Interviewer: The target is the two-component response regulator PprB from Gammaproteobacteria: MNKLTSAVKVLVVDDQPLIVEELCEFLESSGYRCVPCGSSQQAVQRFSEDPQIGLVLCDLHMPDMDGIELVQALQKIAGKQRAFEAIMLTGRADKQDVIKALRVGISGGCRS

The starting binder is a nanobody, numbered sequentially along its chain: EVQLVESGGGLVQAGGSLRLSCVASGIQDLTIMMAWYRQPPGNERDWVATINENFKVVADSVKGRFTVSRDNAKNTLYLQMNSLEPEDTATYYCWDYEWIIWGQGTLVTVSS

A model of the two together, with the target as the first chain:
Amino acid sequence: MNKLTSAVKVLVVDDQPLIVEELCEFLESSGYRCVPCGSSQQAVQRFSEDPQIGLVLCDLHMPDMDGIELVQALQKIAGKQRAFEAIMLTGRADKQDVIKALRVGISGGCRS
Amino acid sequence: EVQLVESGGGLVQAGGSLRLSCVASGIQDLTIMMAWYRQPPGNERDWVATINENFKVVADSVKGRFTVSRDNAKNTLYLQMNSLEPEDTATYYCWDYEWIIWGQGTLVTVSS
Repeated sequence: MNKLTSAVKVLVVDDQPLIVEELCEFLESSGYRCVPCGSSQQAVQRFSEDPQIGLVLCDLHMPDMDGIELVQALQKIAGKQRAFEAIMLTGRADKQDVIKALRVGISGGCRS
Repeated sequence: EVQLVESGGGLVQAGGSLRLSCVASGIQDLTIMMAWYRQPPGNERDWVATINENFKVVADSVKGRFTVSRDNAKNTLYLQMNSLEPEDTATYYCWDYEWIIWGQGTLVTVSS
């Protein structure tokens, strides 16, 4: 009965503000804790400040630093001591696919 | 062998300024991504700032007061600290994400 989906925070990164707002609103109404970011720079800042972020949803195509480059930077920040999962959004996000992926990842990894 | 040596710490009155330096030796160029961390007395190390060739970001607690920069010709990373507060009292450490090394730290004490 308990939605274990709120065990970690979800970083949502997209340079389109309305998409970030819509995704975070949907995720939070579904029991997830969302950290919205409008840029890769903001994502690096939030990830560095908040060790509870354990899942990153980022758009592949962003100006300045694309989603692959962002994930690589976050991997360096996390190092060997901090685990996180990243899901690359390859265009317009499919809310069903995002929720499905979050449920699989959270059920499989976030118990302790 | 790569070494990081921090300097520039000291005692300063609240509202004052300091500039910290971190000199990297044993490499020809500074690595792409480096950071400043600080450890307040009796506490864990906290992230302060990160710089790479494409961006500079600082923690919210120091935004507008601290600036990170570097001089590649001198292999030196800087942290300019303005409007210092007693809460900024800490040992400040330089971190290199590529070589996975810390410096020895430089103590900053901010008196009220």

How does it sit?

Designer: Mostly against helices. Structures and binding outcomes here all come from computation, not measurement. The binder's F55 and V57 in CDR2 and W47 in the framework cover a target patch of Q41, V44, Q45, S48, E49 and the loop residue M65. Target Q45 hydrogen-bonds with the binder's D60, K63 and V58 backbone, and D60 forms a salt bridge with target R46. The binder's M33 and Y97 lie against target I77, while its Y97 and E98 meet target K76.

Interviewer: True or false: E53N+Y97G would outperform the starting design.

Designer: False, it is predicted to underperform. E53 in CDR2 has no lasting contact, while Y97 in CDR3 rests on target K76 and I77. The variant cannot be placed reliably, and neither change can be blamed individually. The starting design remains the running best.

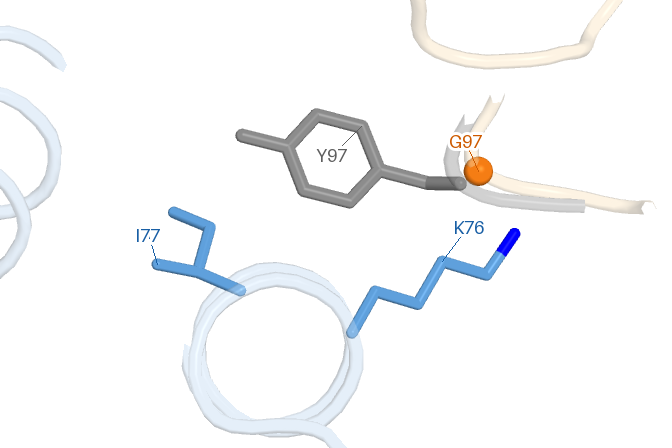
Y97G on the earlier pose near target K76 and I77, with the old side chain gray, the new orange and target residues blue. Each close-up shows one of several predicted models, with close polar atoms joined by dashes; some don't hold up in repeat predictions, and the text doesn't count them.

Interviewer: Is N52L worth synthesizing if I want a design predicted to bind more tightly?

Designer: Yes, the predicted gain is large. N52 in CDR2 makes no consistent contact, whereas leucine just reaches target M65 and A73, and the binder's M33 now also meets A73. A hydrophobic side chain probably suits those nonpolar neighbours better than an amide. This becomes the running best.

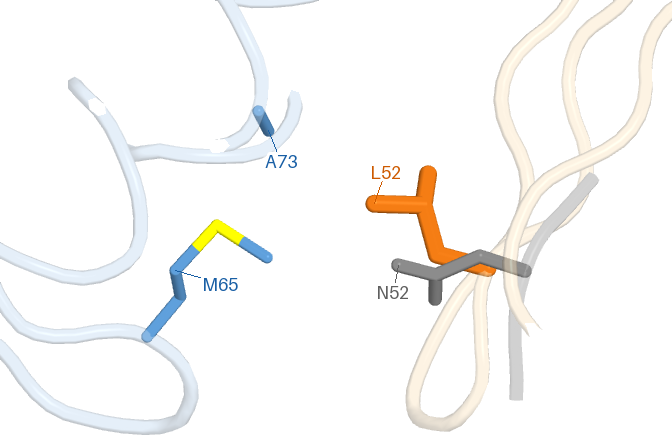
N52L with target M65 and A73.

Interviewer: Does Y97G by itself hurt or help the running best?

Designer: It helps, in the prediction. Glycine gives up the tyrosine's packing against target K76 and I77 and only grazes K76, but the binder's W95 now settles against that lysine. Removing the ring may let the tryptophan approach. The earlier pairing included E53N and lacked L52, so either difference could explain the contrast. The running best now carries N52L+Y97G.

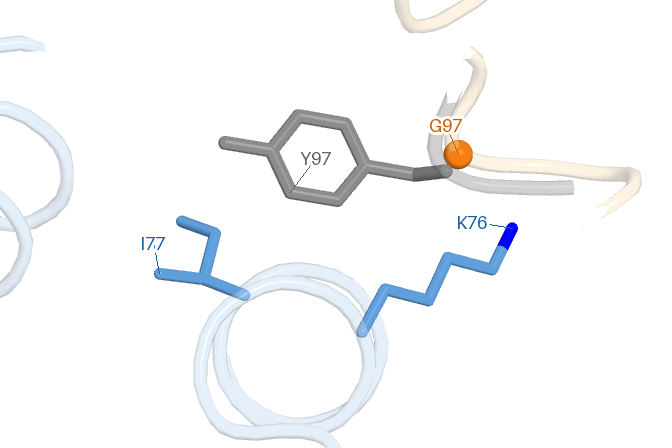
Y97G with target K76 and I77.

Interviewer: Estimate whether V57N+V58L improves, impairs or maintains predicted binding.

Designer: It likely impairs it badly. In CDR2, V57 lies against target Q41 and Q45, and the V58 backbone hydrogen-bonds to Q45. No dependable pose emerges for the variant. A polar asparagine may replace valine's packing poorly, though leucine could also contribute. Both valines stay.

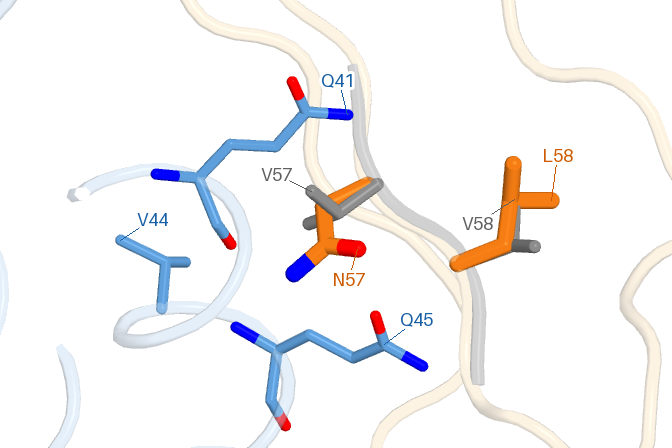
V57N+V58L on the earlier pose, with target Q41, V44 and Q45.

Interviewer: What does A59H do to modelled affinity?

Designer: It lowers predicted affinity sharply. A59 in CDR2 only brushes target Q45 and E49, yet with histidine the binder's placement becomes uncertain. It lies between V58 and D60, which both hydrogen-bond to the target, so I suspect a ring crowds that stretch. Alanine stays.

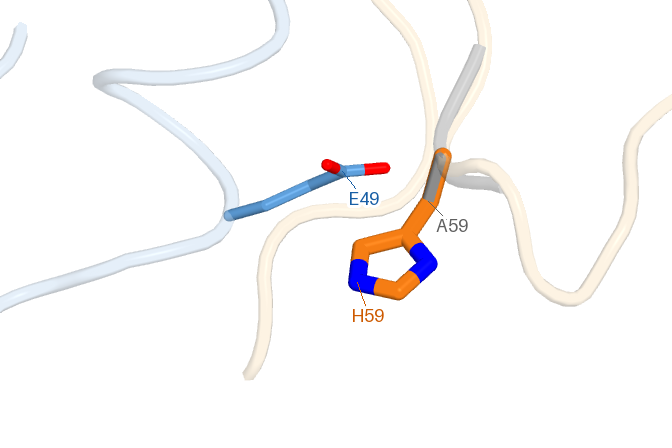
A59H on the earlier pose, beside target E49.

Interviewer: Classify expected binding with V57I as increased, decreased or unchanged.

Designer: Decreased, as modelled. Isoleucine keeps valine's contacts with target Q41 and Q45 and adds V44. The binder's L52 gains packing with target M65, but its F55 trades target V44 for D64, and its K56 loses a backbone hydrogen bond to target Q41. One extra carbon seems to shift the loop, at a greater cost than the new contacts repay. Valine stays.

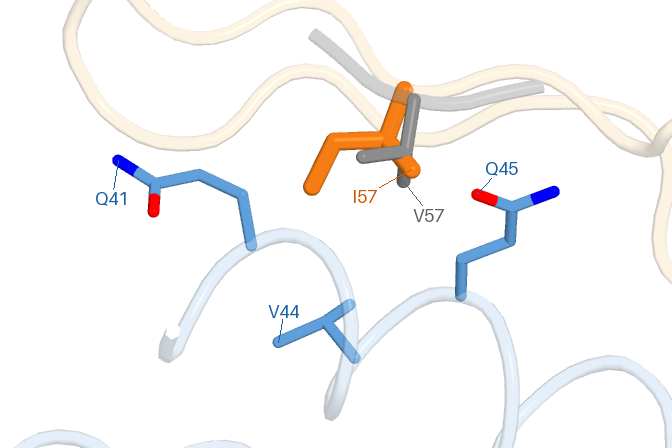
V57I with target Q41, V44 and Q45.

Interviewer: True or false: M33S+V57Y would outperform the running best.

Designer: False, it is expected to fall far short. M33 in CDR1 spans target A73, K76 and I77, and V57 sits against target Q41 and Q45. With no trustworthy pose, I can only infer that serine is too short and polar for the first job, or tyrosine too bulky for the second. Neither is kept.

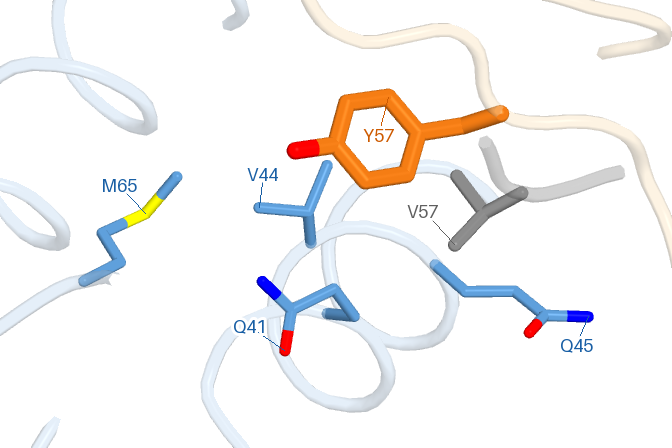
V57Y with target Q41, V44, Q45 and M65.

Interviewer: Is F55P+I100V worth making for a gain in predicted affinity?

Designer: No, it is predicted to bind much worse. The F55 ring covers target S40, Q41, V44 and M65, and proline retains only Q41. The binder's K56 also loses its backbone hydrogen bond to Q41. In CDR3, shortening I100 removes a faint contact with target K76. The lost ring looks the greater cost, although this pair cannot establish that. Both changes are dropped.

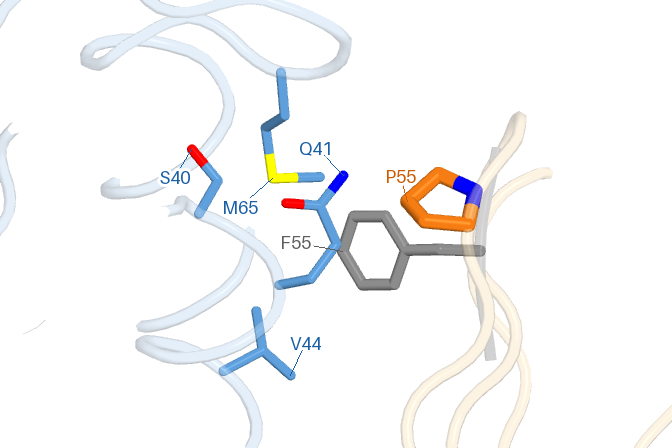
F55P with target S40, Q41, V44 and M65.

Interviewer: Say whether V57N+E98K hurts or helps.

Designer: It hurts predicted binding severely. Asparagine again replaces the valine against target Q41 and Q45, and in CDR3 a positive charge replaces the glutamate that pairs with target K76. Repulsion is plausible, but the model finds no convincing pose and the two effects cannot be separated. The running best stands.

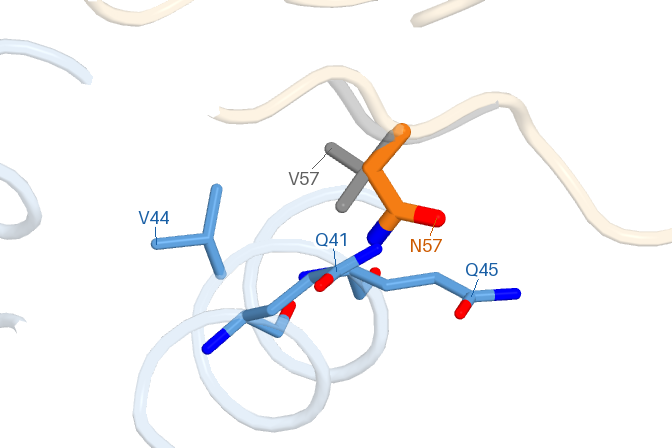
V57N on the earlier pose, with target Q41, V44 and Q45.

Interviewer: Is A59I+G97R expected to improve, impair or maintain binding?

Designer: It likely impairs it greatly. A59 lightly touches target Q45 and E49, G97 lightly touches target K76, and the variant has no reliable placement. Isoleucine may crowd position 59, as I suspect histidine does, while arginine brings bulk and positive charge toward a lysine. Both small residues stay.

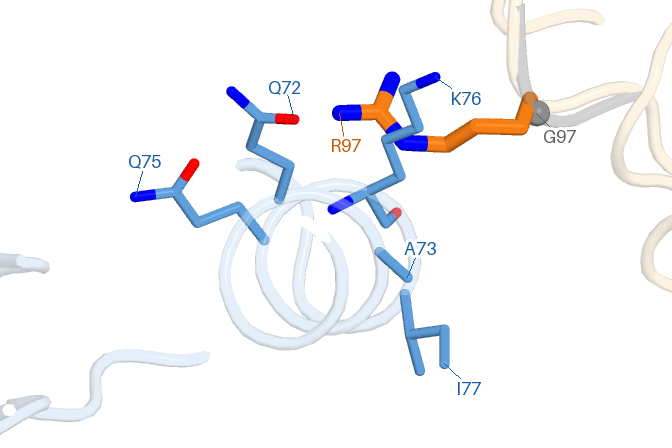
G97R on the earlier pose, with target Q72, A73, Q75, K76 and I77.

Interviewer: What does M33V+F55H do to predicted affinity?

Designer: Computed affinity drops a long way. Valine lacks the reach of methionine across target A73, K76 and I77. Histidine keeps a ring at position 55, but a smaller, more polar one for target V44 and M65. Either could matter, and the pose is too uncertain to tell. Neither goes forward.

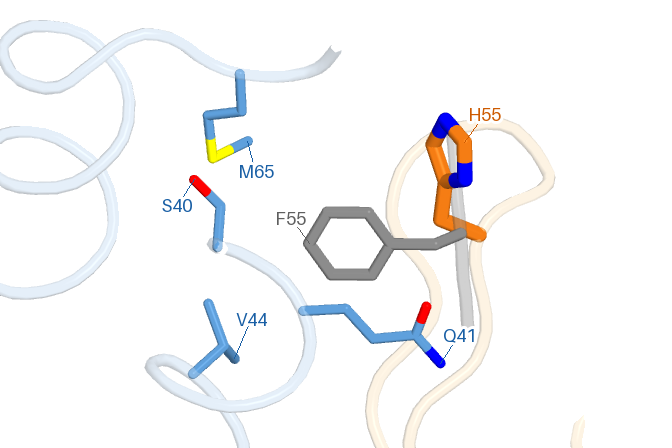
F55H on the earlier pose, with target S40, Q41, V44 and M65.

Interviewer: With F55S+A59H, is computed binding increased, decreased or unchanged?

Designer: Greatly decreased in the model. Serine removes the ring covering target S40, Q41, V44 and M65, histidine enlarges the residue beside target Q45 and E49, and no credible pose remains. A59H alone is already very damaging, so this says little about serine. The pair is discarded.

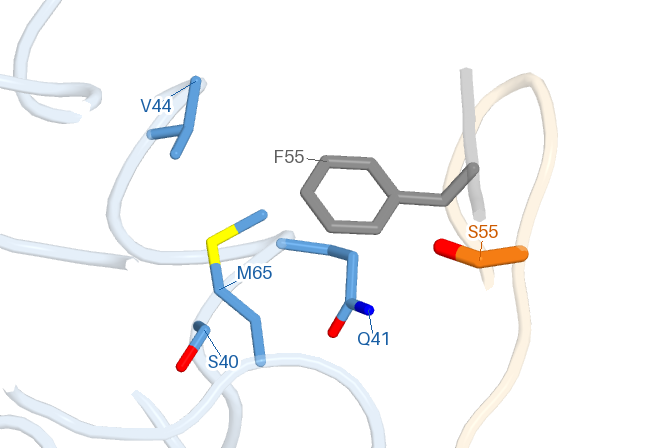
F55S with target S40, Q41, V44 and M65.

Interviewer: True or false: F55I+V57H would beat the running best.

Designer: False, it is predicted to do far worse. Both original residues contact target Q41, and the variant cannot be positioned with confidence. Isoleucine is hydrophobic but lacks phenylalanine's broad face, and histidine is larger and more polar than valine. Shape may matter at either site. F55 and V57 stay.

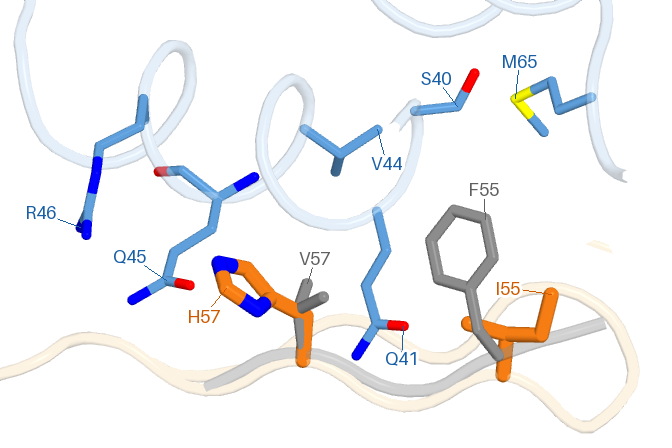
F55I+V57H on the earlier pose, with target S40, Q41, V44, Q45, R46 and M65.

Interviewer: Is E53R+W99L worth synthesizing if my goal is higher predicted affinity?

Designer: Yes, it is expected to bind better. Neither position 53 in CDR2 nor 99 in CDR3 holds a contact with the target, before or after. Elsewhere, the binder's L52 firms up against target M65 and its W95 gains target I77. The loops may settle differently, but the contacts do not show why, or which change is responsible. Both join the running best.

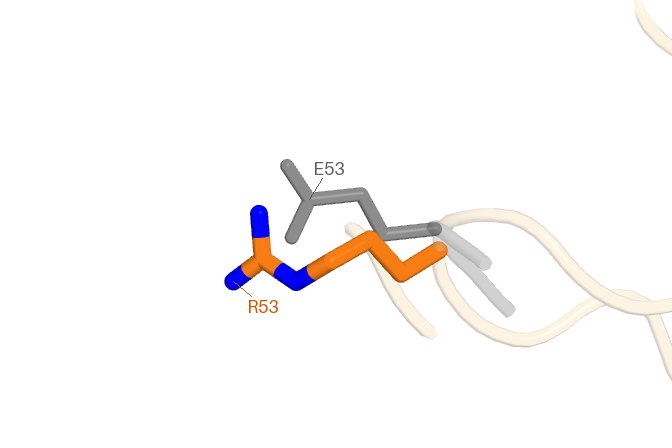
E53R, with no target residue near enough to draw.

Interviewer: Does F55S alone hurt or help?

Designer: It hurts heavily, by the prediction. Without the phenylalanine against target Q41, V44 and M65, the model cannot settle on a pose. This isolates position 55, and suggests that a small polar side chain cannot cover that largely nonpolar patch. F55 stays.

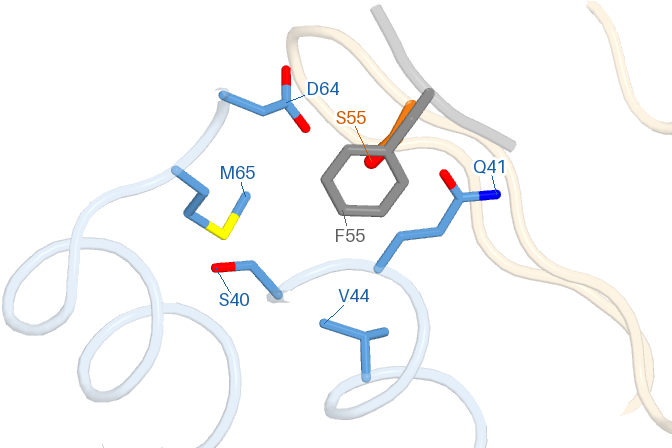
F55S with target S40, Q41, V44, D64 and M65.

Interviewer: Estimate whether E98F improves, impairs or maintains modelled binding.

Designer: It likely impairs it severely. Phenylalanine cannot make glutamate's salt bridge with target K76, and the placement is again unreliable. Together with the design containing E98K, this suggests the negative charge matters. E98 stays.

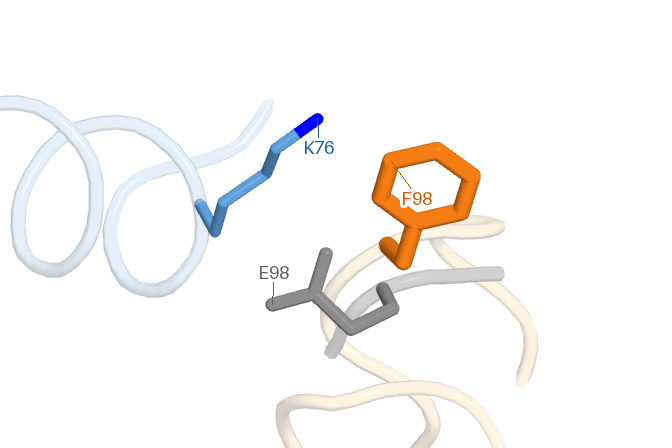
E98F beside target K76.

Interviewer: Which design is best overall?

Designer: The one carrying N52L+E53R+Y97G+W99L, which has a confidently modelled interface and is predicted to bind far better than the start: EVQLVESGGGLVQAGGSLRLSCVASGIQDLTIMMAWYRQPPGNERDWVATILRNFKVVADSVKGRFTVSRDNAKNTLYLQMNSLEPEDTATYYCWDGELIIWGQGTLVTVSS

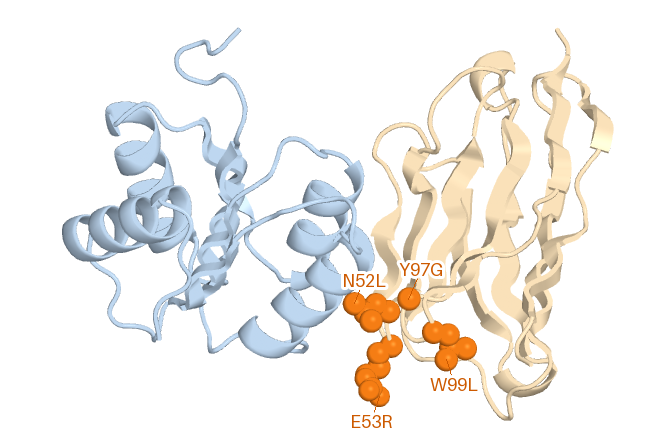
The final complex, target pale blue and binder pale orange, with side chains that differ from the start as orange spheres.

Interviewer: What does this target want from a binder?

Designer: The predictions favor hydrophobic cover held in place by a few polar contacts. Around target Q41, V44 and M65, they favor the binder's aromatic F55, with leucine at 52 and a compact valine at 57. Around target A73, K76 and I77, they favor the long M33, W95 with glycine at 97 apparently giving it room, and an acid at 98 for the lysine.

The binder's W47, V58 backbone and D60 hold the target's Q45 to E49 stretch throughout the improvements, although W47 and D60 are never varied. R53 and L99 are supported only as a pair. The predictions argue against losing phenylalanine at 55, enlarging 57 or 59, or removing the negative charge at 98.